Client: The target is a nitroreductase from Actinomycetes: MDAAVRAAIEITPAAGTRARIIDITTTGRRTGRPRRIEIFFYRAAGRTYLCSGTSGRPTSWYANLLAHPDFTFHLKHGVRADLPARATPVTDEVERHRVLTEIVADLNQPHNPGTITQPTHLRDWLDSRLARVTFP

The starting binder is: VEVYAYGGIDEEFVRRAVERFVERFGDFSQNVAEFLVSLIERNYGDFDDIEVTYYFDEDSDSYLFILYDDNDDVIAIVLVPR

Predicted structure:
Amino acid sequence: MDAAVRAAIEITPAAGTRARIIDITTTGRRTGRPRRIEIFFYRAAGRTYLCSGTSGRPTSWYANLLAHPDFTFHLKHGVRADLPARATPVTDEVERHRVLTEIVADLNQPHNPGTITQPTHLRDWLDSRLARVTFP
Amino acid sequence: VEVYAYGGIDEEFVRRAVERFVERFGDFSQNVAEFLVSLIERNYGDFDDIEVTYYFDEDSDSYLFILYDDNDDVIAIVLVPR
Repeated sequence: MDAAVRAAIEITPAAGTRARIIDITTTGRRTGRPRRIEIFFYRAAGRTYLCSGTSGRPTSWYANLLAHPDFTFHLKHGVRADLPARATPVTDEVERHRVLTEIVADLNQPHNPGTITQPTHLRDWLDSRLARVTFP
Repeated sequence: VEVYAYGGIDEEFVRRAVERFVERFGDFSQNVAEFLVSLIERNYGDFDDIEVTYYFDEDSDSYLFILYDDNDDVIAIVLVPR
């Protein structure tokens, strides 16, 4: 993996919210056709995650990944790359709580830029759709 | 905001609803996408299981939203300028 691509995936807490913006292309669960969306990614404990945030509702991207876990992870801010990726749902409640705690702590760091004016609360994220991302 | 719609969906209705939503809640593409799905489902009972593609489209300098029915037919296209 190219060093610039690795650095973009392994963002530090010093990175602003723009660095978290990617696209993903999933396989539609009913049609088998590509579905491209804009989403944030998150880092916790040296791993990469996708998360719905405050929404506990089923979302198309999560349902698509449950049916077909291979997808494309598209870096688009600074570094541009289309990476093969695989999603694994995080369903264990202890693991979910630990990961979501780290994500929320990372979002609440004081260097995050001014379009986010209120703290993120863990209690609002406990029902999030959460998937771990691996790059083959 | 530009809207292209099919299957009996009223383009002007959708356009005004999206403009109001963006004015009040901002234009973050995930939020607009969820709003669009809810709007169509609530107002047009013939559309279930809507899927949506949404991302910033550099060619049009706009956020692009494409809604599909369960047969992979396009039911609406919405462009929201940056």

Consultant: Every structure and outcome here comes from computer prediction, not from laboratory measurement.

Client: The first round makes T53S in the binder's second strand. What happens?

Consultant: It is predicted to improve binding and becomes the baseline. Thr53 rests against the target's Arg36; serine keeps that contact and adds a hydrogen bond to the Arg36 backbone. Nearby, binder Glu51 trades its salt bridge with target Arg29 for contact with Gly28 and hydrogen bonds to the Arg30 and Thr31 backbone. Losing a methyl group may let the strand settle closer.

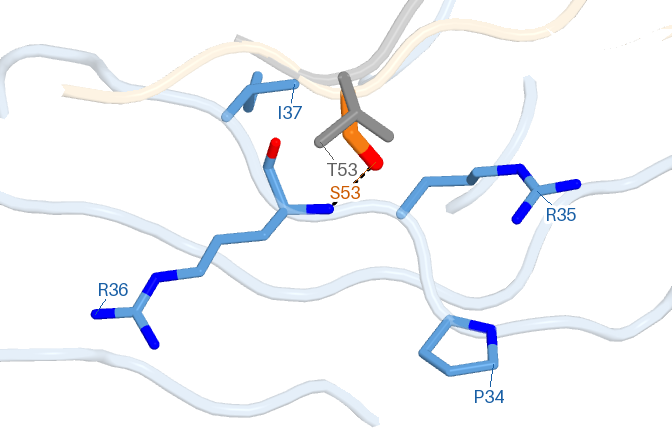
T53S beside target Pro34 to Ile37, with the old side chain gray, the new one orange and target residues blue. In every panel, a dashed line is a polar contact in that particular model; the text counts only contacts that most of the models share.

Client: What about E34M, in the binder's second helix?

Consultant: That ranks far lower. Glu34 only grazes target Thr59, while methionine lies against Arg57. Elsewhere, binder Glu51 loses its contact with target Gly28 and its hydrogen bonds to the Arg29 and Arg30 backbone. The new contact seems a poor exchange for that grip.

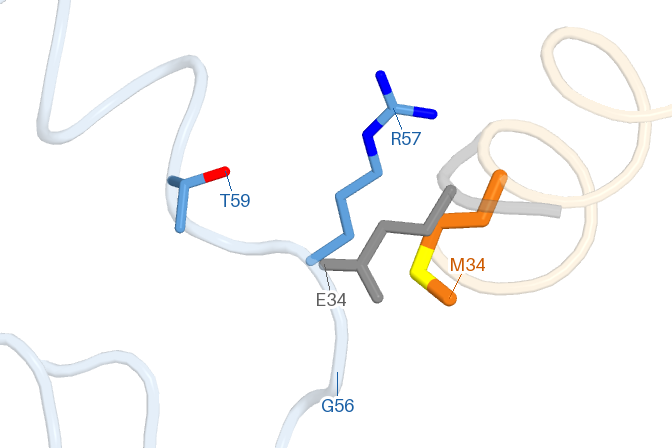
E34M with target Gly56, Arg57 and Thr59.

Client: And V52D with Y54Q, both in the second strand?

Consultant: The pair is predicted to weaken binding. Binder Tyr54 pairs backbone to backbone with target Arg36 and Glu38. Glutamine keeps the Arg36 bond and the packing on Ile37, but loses the Glu38 bond. Asp52, like valine, is marginal to the interface. Binder Glu58 also loses its salt bridge to target Arg80. Despite new contacts elsewhere, shorter strand pairing may be costly, though neither substitution is isolated.

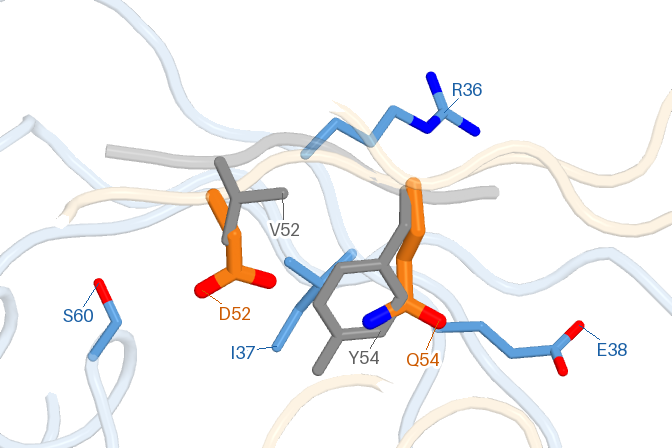
Y54Q and V52D with target Arg36, Ile37, Glu38 and Ser60.

Client: How do E2K and A76V fare, in the first and fourth strands?

Consultant: Together they are predicted to be beneficial, and both join T53S in the baseline. Neither position makes lasting contact with the target before or after, so contacts don't explain the gain. Valine generally suits strands better than alanine and might steady the fold, but either substitution could be responsible.

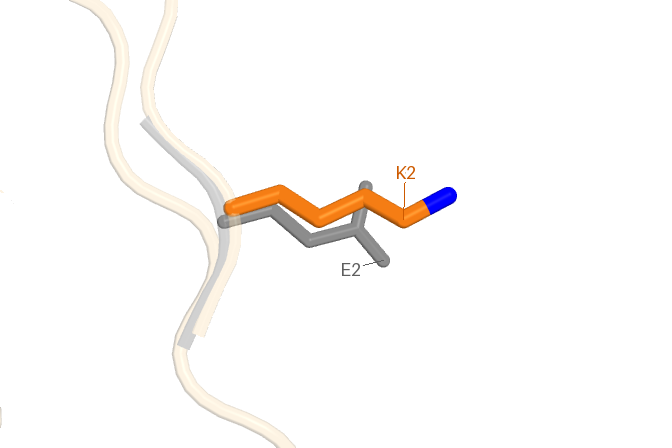
E2K, with no target residue close enough to draw.

Client: Next comes S53A with the loop substitution D70Y.

Consultant: This is predicted to impair binding severely, and the binder can no longer be placed reliably. Alanine lacks the hydroxyl of Ser53, which hydrogen-bonds to the target's Arg36 backbone. Tyrosine replaces the charge that Asp70 offers target Arg30 with a bulky ring. Either change could matter.

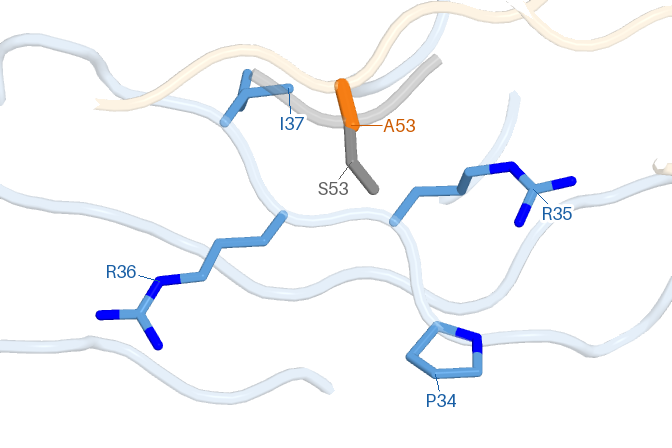
S53A with target Pro34, Arg35, Arg36 and Ile37.

Client: What do N31Y and S38E do in the second helix?

Consultant: They are predicted to be neutral, so the baseline stays. Binder Asn31 has no stable contact, and tyrosine merely brushes target Thr54. Binder position 38 goes from skimming target Arg57 to forming a salt bridge with it, without evident benefit.

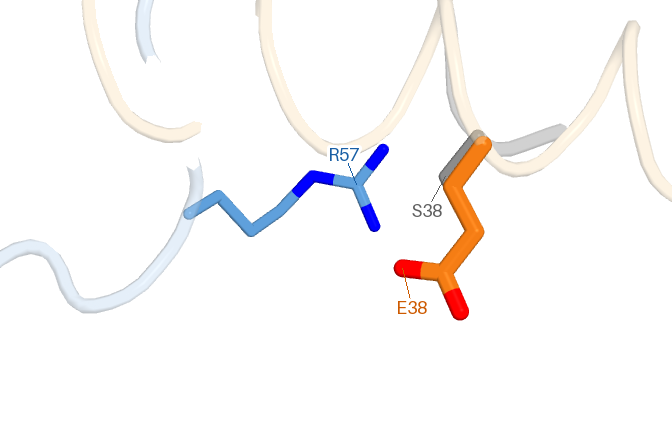
S38E with target Arg57.

Client: And E51Q with the loop substitution D69S?

Consultant: That variant ranks far lower, with no dependable placement. Binder Glu51 hydrogen-bonds to the target backbone from Arg29 to Thr31 and to the Thr31 side chain, and forms a salt bridge with Arg35. Glutamine has a similar shape but no charge, and replaces an acceptor oxygen with a donor group. Since Asp69 hardly reaches target Thr31, E51Q is the likelier cause, though that is an inference.

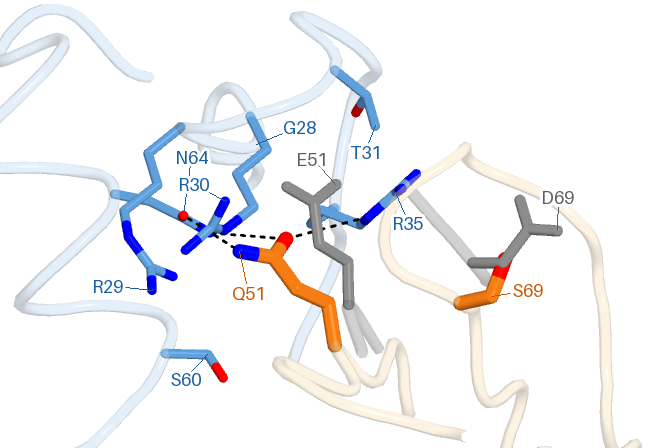
E51Q and D69S with target Gly28 to Thr31, Arg35, Ser60 and Asn64.

Client: What about S29A, in the second helix, with D70S?

Consultant: The ranking hardly moves. Binder Ser29 gives up its hydrogen bond to target Glu38, which binder Tyr63 now leans on. Ser70 loses the salt bridge to target Arg30 and only grazes Thr31. Both bonds look dispensable here, which suggests that losing the Asp70 charge is not enough to explain the S53A and D70Y result.

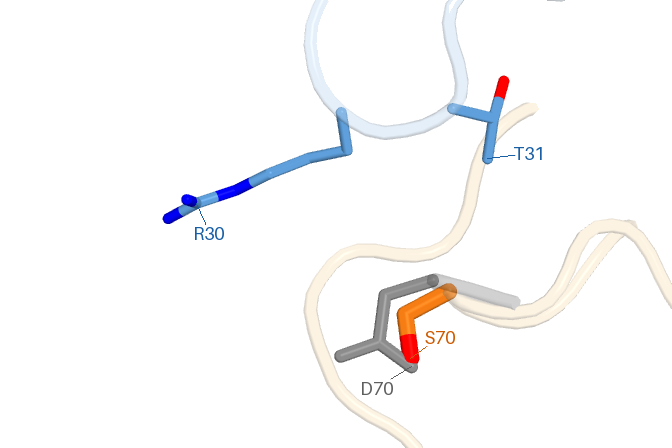
D70S with target Arg30 and Thr31.

Client: The next round combines Y54H with Y68R, in the third strand.

Consultant: It is predicted to be strongly deleterious, leaving the binding position uncertain. Besides its backbone pairing, binder Tyr54 packs against target Ile37 and Glu38, while Tyr68 lies against target Arg35. Histidine offers a smaller, more polar ring, and arginine would bring like charges together. Their effects can't be separated.

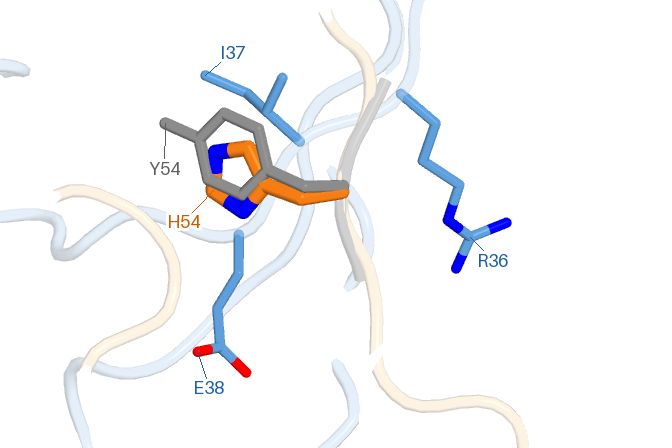
Y54H, with the variant laid onto the earlier design's pose, beside target Arg36, Ile37 and Glu38.

Client: What does S53D do alone?

Consultant: It is predicted to weaken binding greatly. Aspartate exchanges the hydrogen bond to the target's Arg36 backbone for a salt bridge with Arg35 and contact with Ile37. The binder shifts and gains some bonds, but its Asp49 lets go of target Arg30 and its Ser29 of target Glu38. Unlike a hydroxyl, a carboxylate cannot donate a hydrogen bond, which may be why it fits poorly even among arginines.

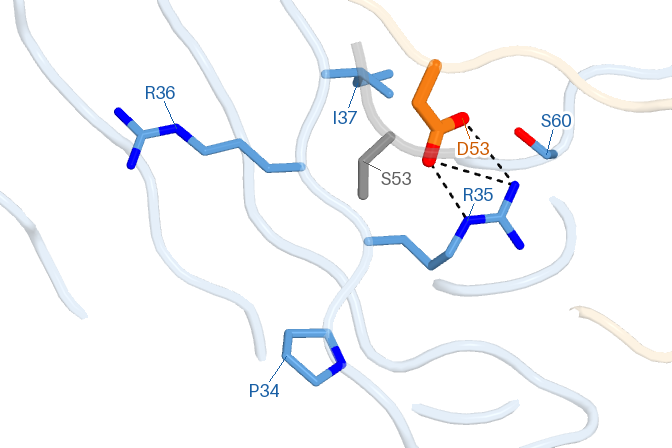
S53D with target Pro34 to Ile37 and Ser60.

Client: And E58D, in a binder loop?

Consultant: The prediction is essentially unchanged. Glu58 forms a salt bridge with target Arg80, which the shorter aspartate scarcely reaches. That bridge appears to contribute little.

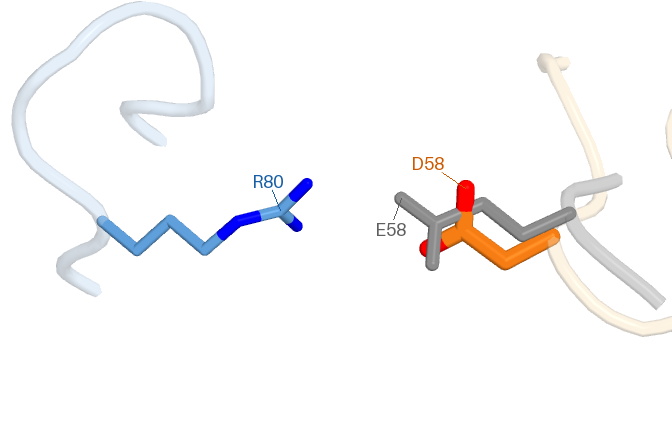
E58D with target Arg80.

Client: How about Y54R with Y68Q?

Consultant: These rank much lower, and no trustworthy arrangement emerges. The binder loses the rings that rest on target Ile37, Glu38 and Arg35. With no positive charge at 68 this time, repulsion there cannot explain both tyrosine pairs. Lost aromatic packing could, although Arg54 also adds positive charge near an arginine-rich strand.

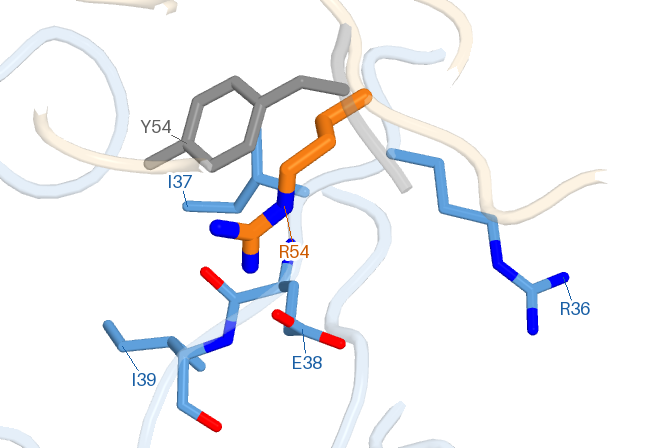
Y54R, with the variant laid onto the earlier design's pose, beside target Arg36 to Ile39.

Client: What if E58D comes with D69K?

Consultant: The combination is predicted to impair binding sharply. The binder shifts, leaving Asp58 faintly touching target Arg18 and Lys69 without a stable partner. Binder Asp49 loses its bridge to target Arg30, Glu51 its bond to the Thr31 backbone, and Ser53 its packing on Arg36. Since E58D alone is neutral, D69K is implicated, perhaps because it reverses a charge near the target's basic loop.

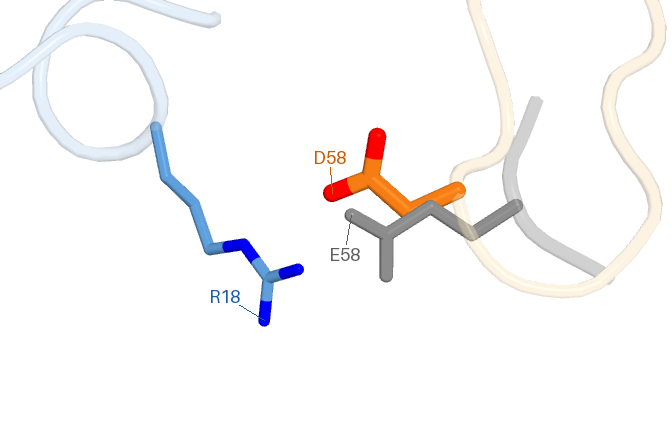
E58D, with the old binder laid onto the new pose, beside target Arg18.

Client: And S38E by itself?

Consultant: It ranks about level with the baseline. The binder's new glutamate again turns a glancing contact with target Arg57 into a salt bridge. Such pairs often gain little when water competes for both charges, which may apply here.

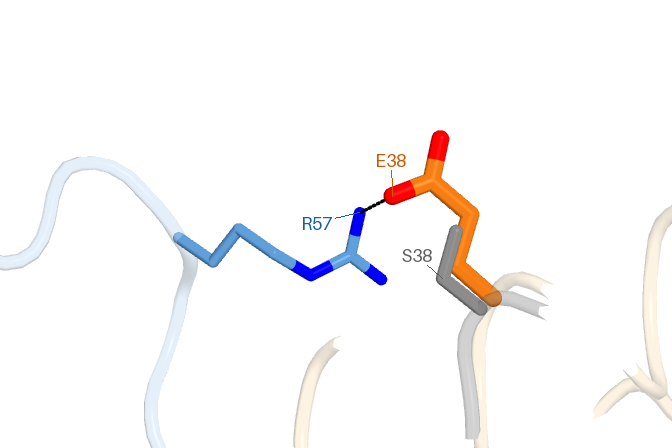
S38E with target Arg57.

Client: What happens with S53Y and Y68E?

Consultant: They are predicted to be highly deleterious, and the binder finds no convincing position. Tyrosine may be too large for serine's place against the target's Arg36 backbone. Glutamate could complement target Arg35 in charge, but removes the ring lying against it. Either substitution might account for the drop.

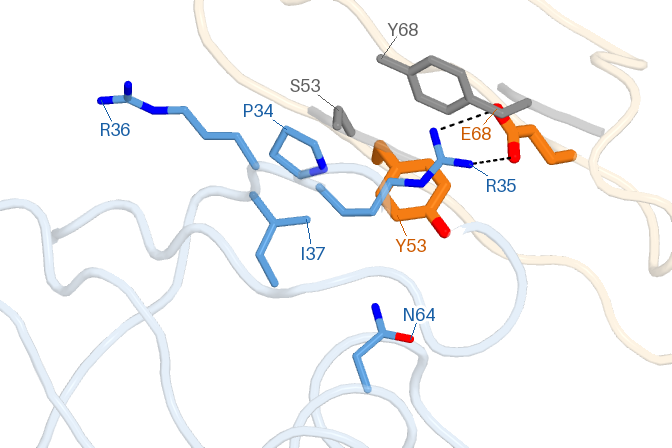
S53Y and Y68E with target Pro34 to Ile37 and Asn64.

Client: And S53D with Y63L, in the third strand?

Consultant: This ranks far below the baseline. Asp53 contacts target Arg35 instead of bonding to Arg36, and binder Glu51 loses its hold on target Gly28 and the Arg29 and Arg30 backbone. Leu63, like tyrosine, only skims target Glu38. S53D alone causes a large drop, so it probably suffices here.

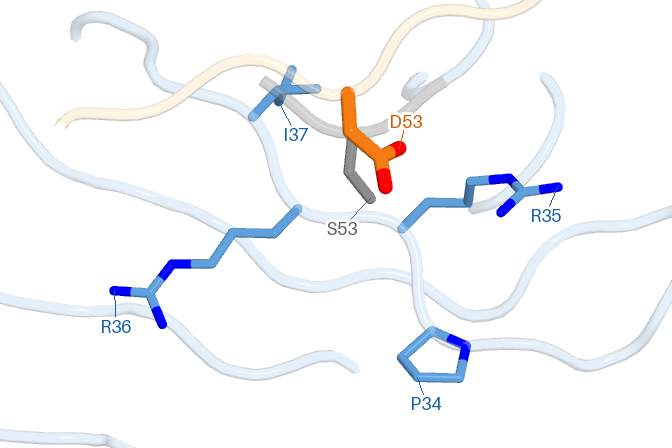
S53D with target Pro34, Arg35, Arg36 and Ile37.

Client: What does N31Y do alone?

Consultant: It is predicted to leave binding much the same. Where asparagine has no consistent partner, tyrosine just brushes target Thr54, apparently too lightly to matter.

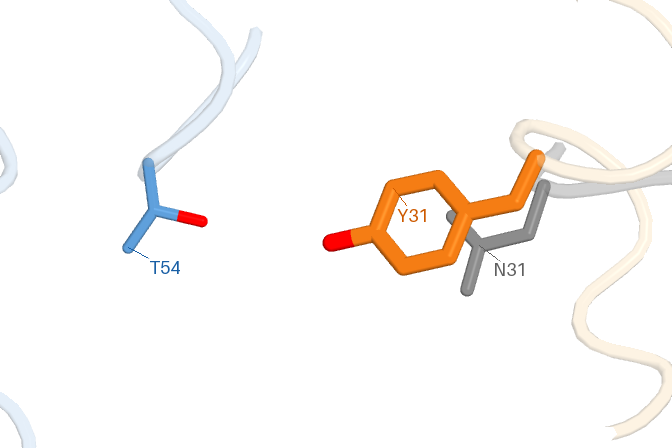
N31Y with target Thr54.

Client: Which design comes out best overall?

Consultant: The one carrying T53S, E2K and A76V. It ranks far higher than the start, with a confidently predicted interface: VKVYAYGGIDEEFVRRAVERFVERFGDFSQNVAEFLVSLIERNYGDFDDIEVSYYFDEDSDSYLFILYDDNDDVIVIVLVPR

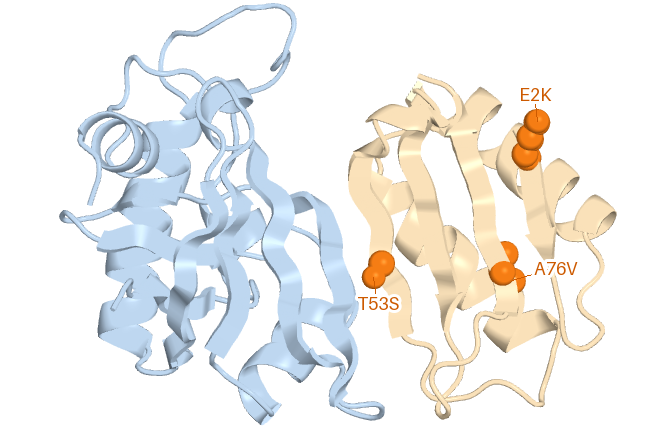
The final complex, with the target pale blue, the binder pale orange and side chains that differ from the start as orange spheres.

Client: So what does this target want from a binder?

Consultant: The predictions favor a strand that pairs with target Arg36 to Glu38, beside acidic residues facing the arginine-rich stretch from Arg29 to Arg35. Binder position 51 appears to want glutamate, reaching both the loop backbone and Arg35. Position 53 does best with serine, small and able to hydrogen-bond to the Arg36 backbone. Tyrosines at 54 and 68 seem worth keeping for their packing, though they only ever change alongside other substitutions. Binder Asp49, Asp72 and Tyr55 also contact the target's arginines, but their importance is untested.

The predictions disfavor aspartate at binder position 53 and methionine at 34, and less certainly alanine or tyrosine at 53 and lysine at 69. Salt bridges from binder positions 38, 58 and 70 appear optional, so an extra charge pair is unlikely to repay any disturbance to Glu51 or the paired strand.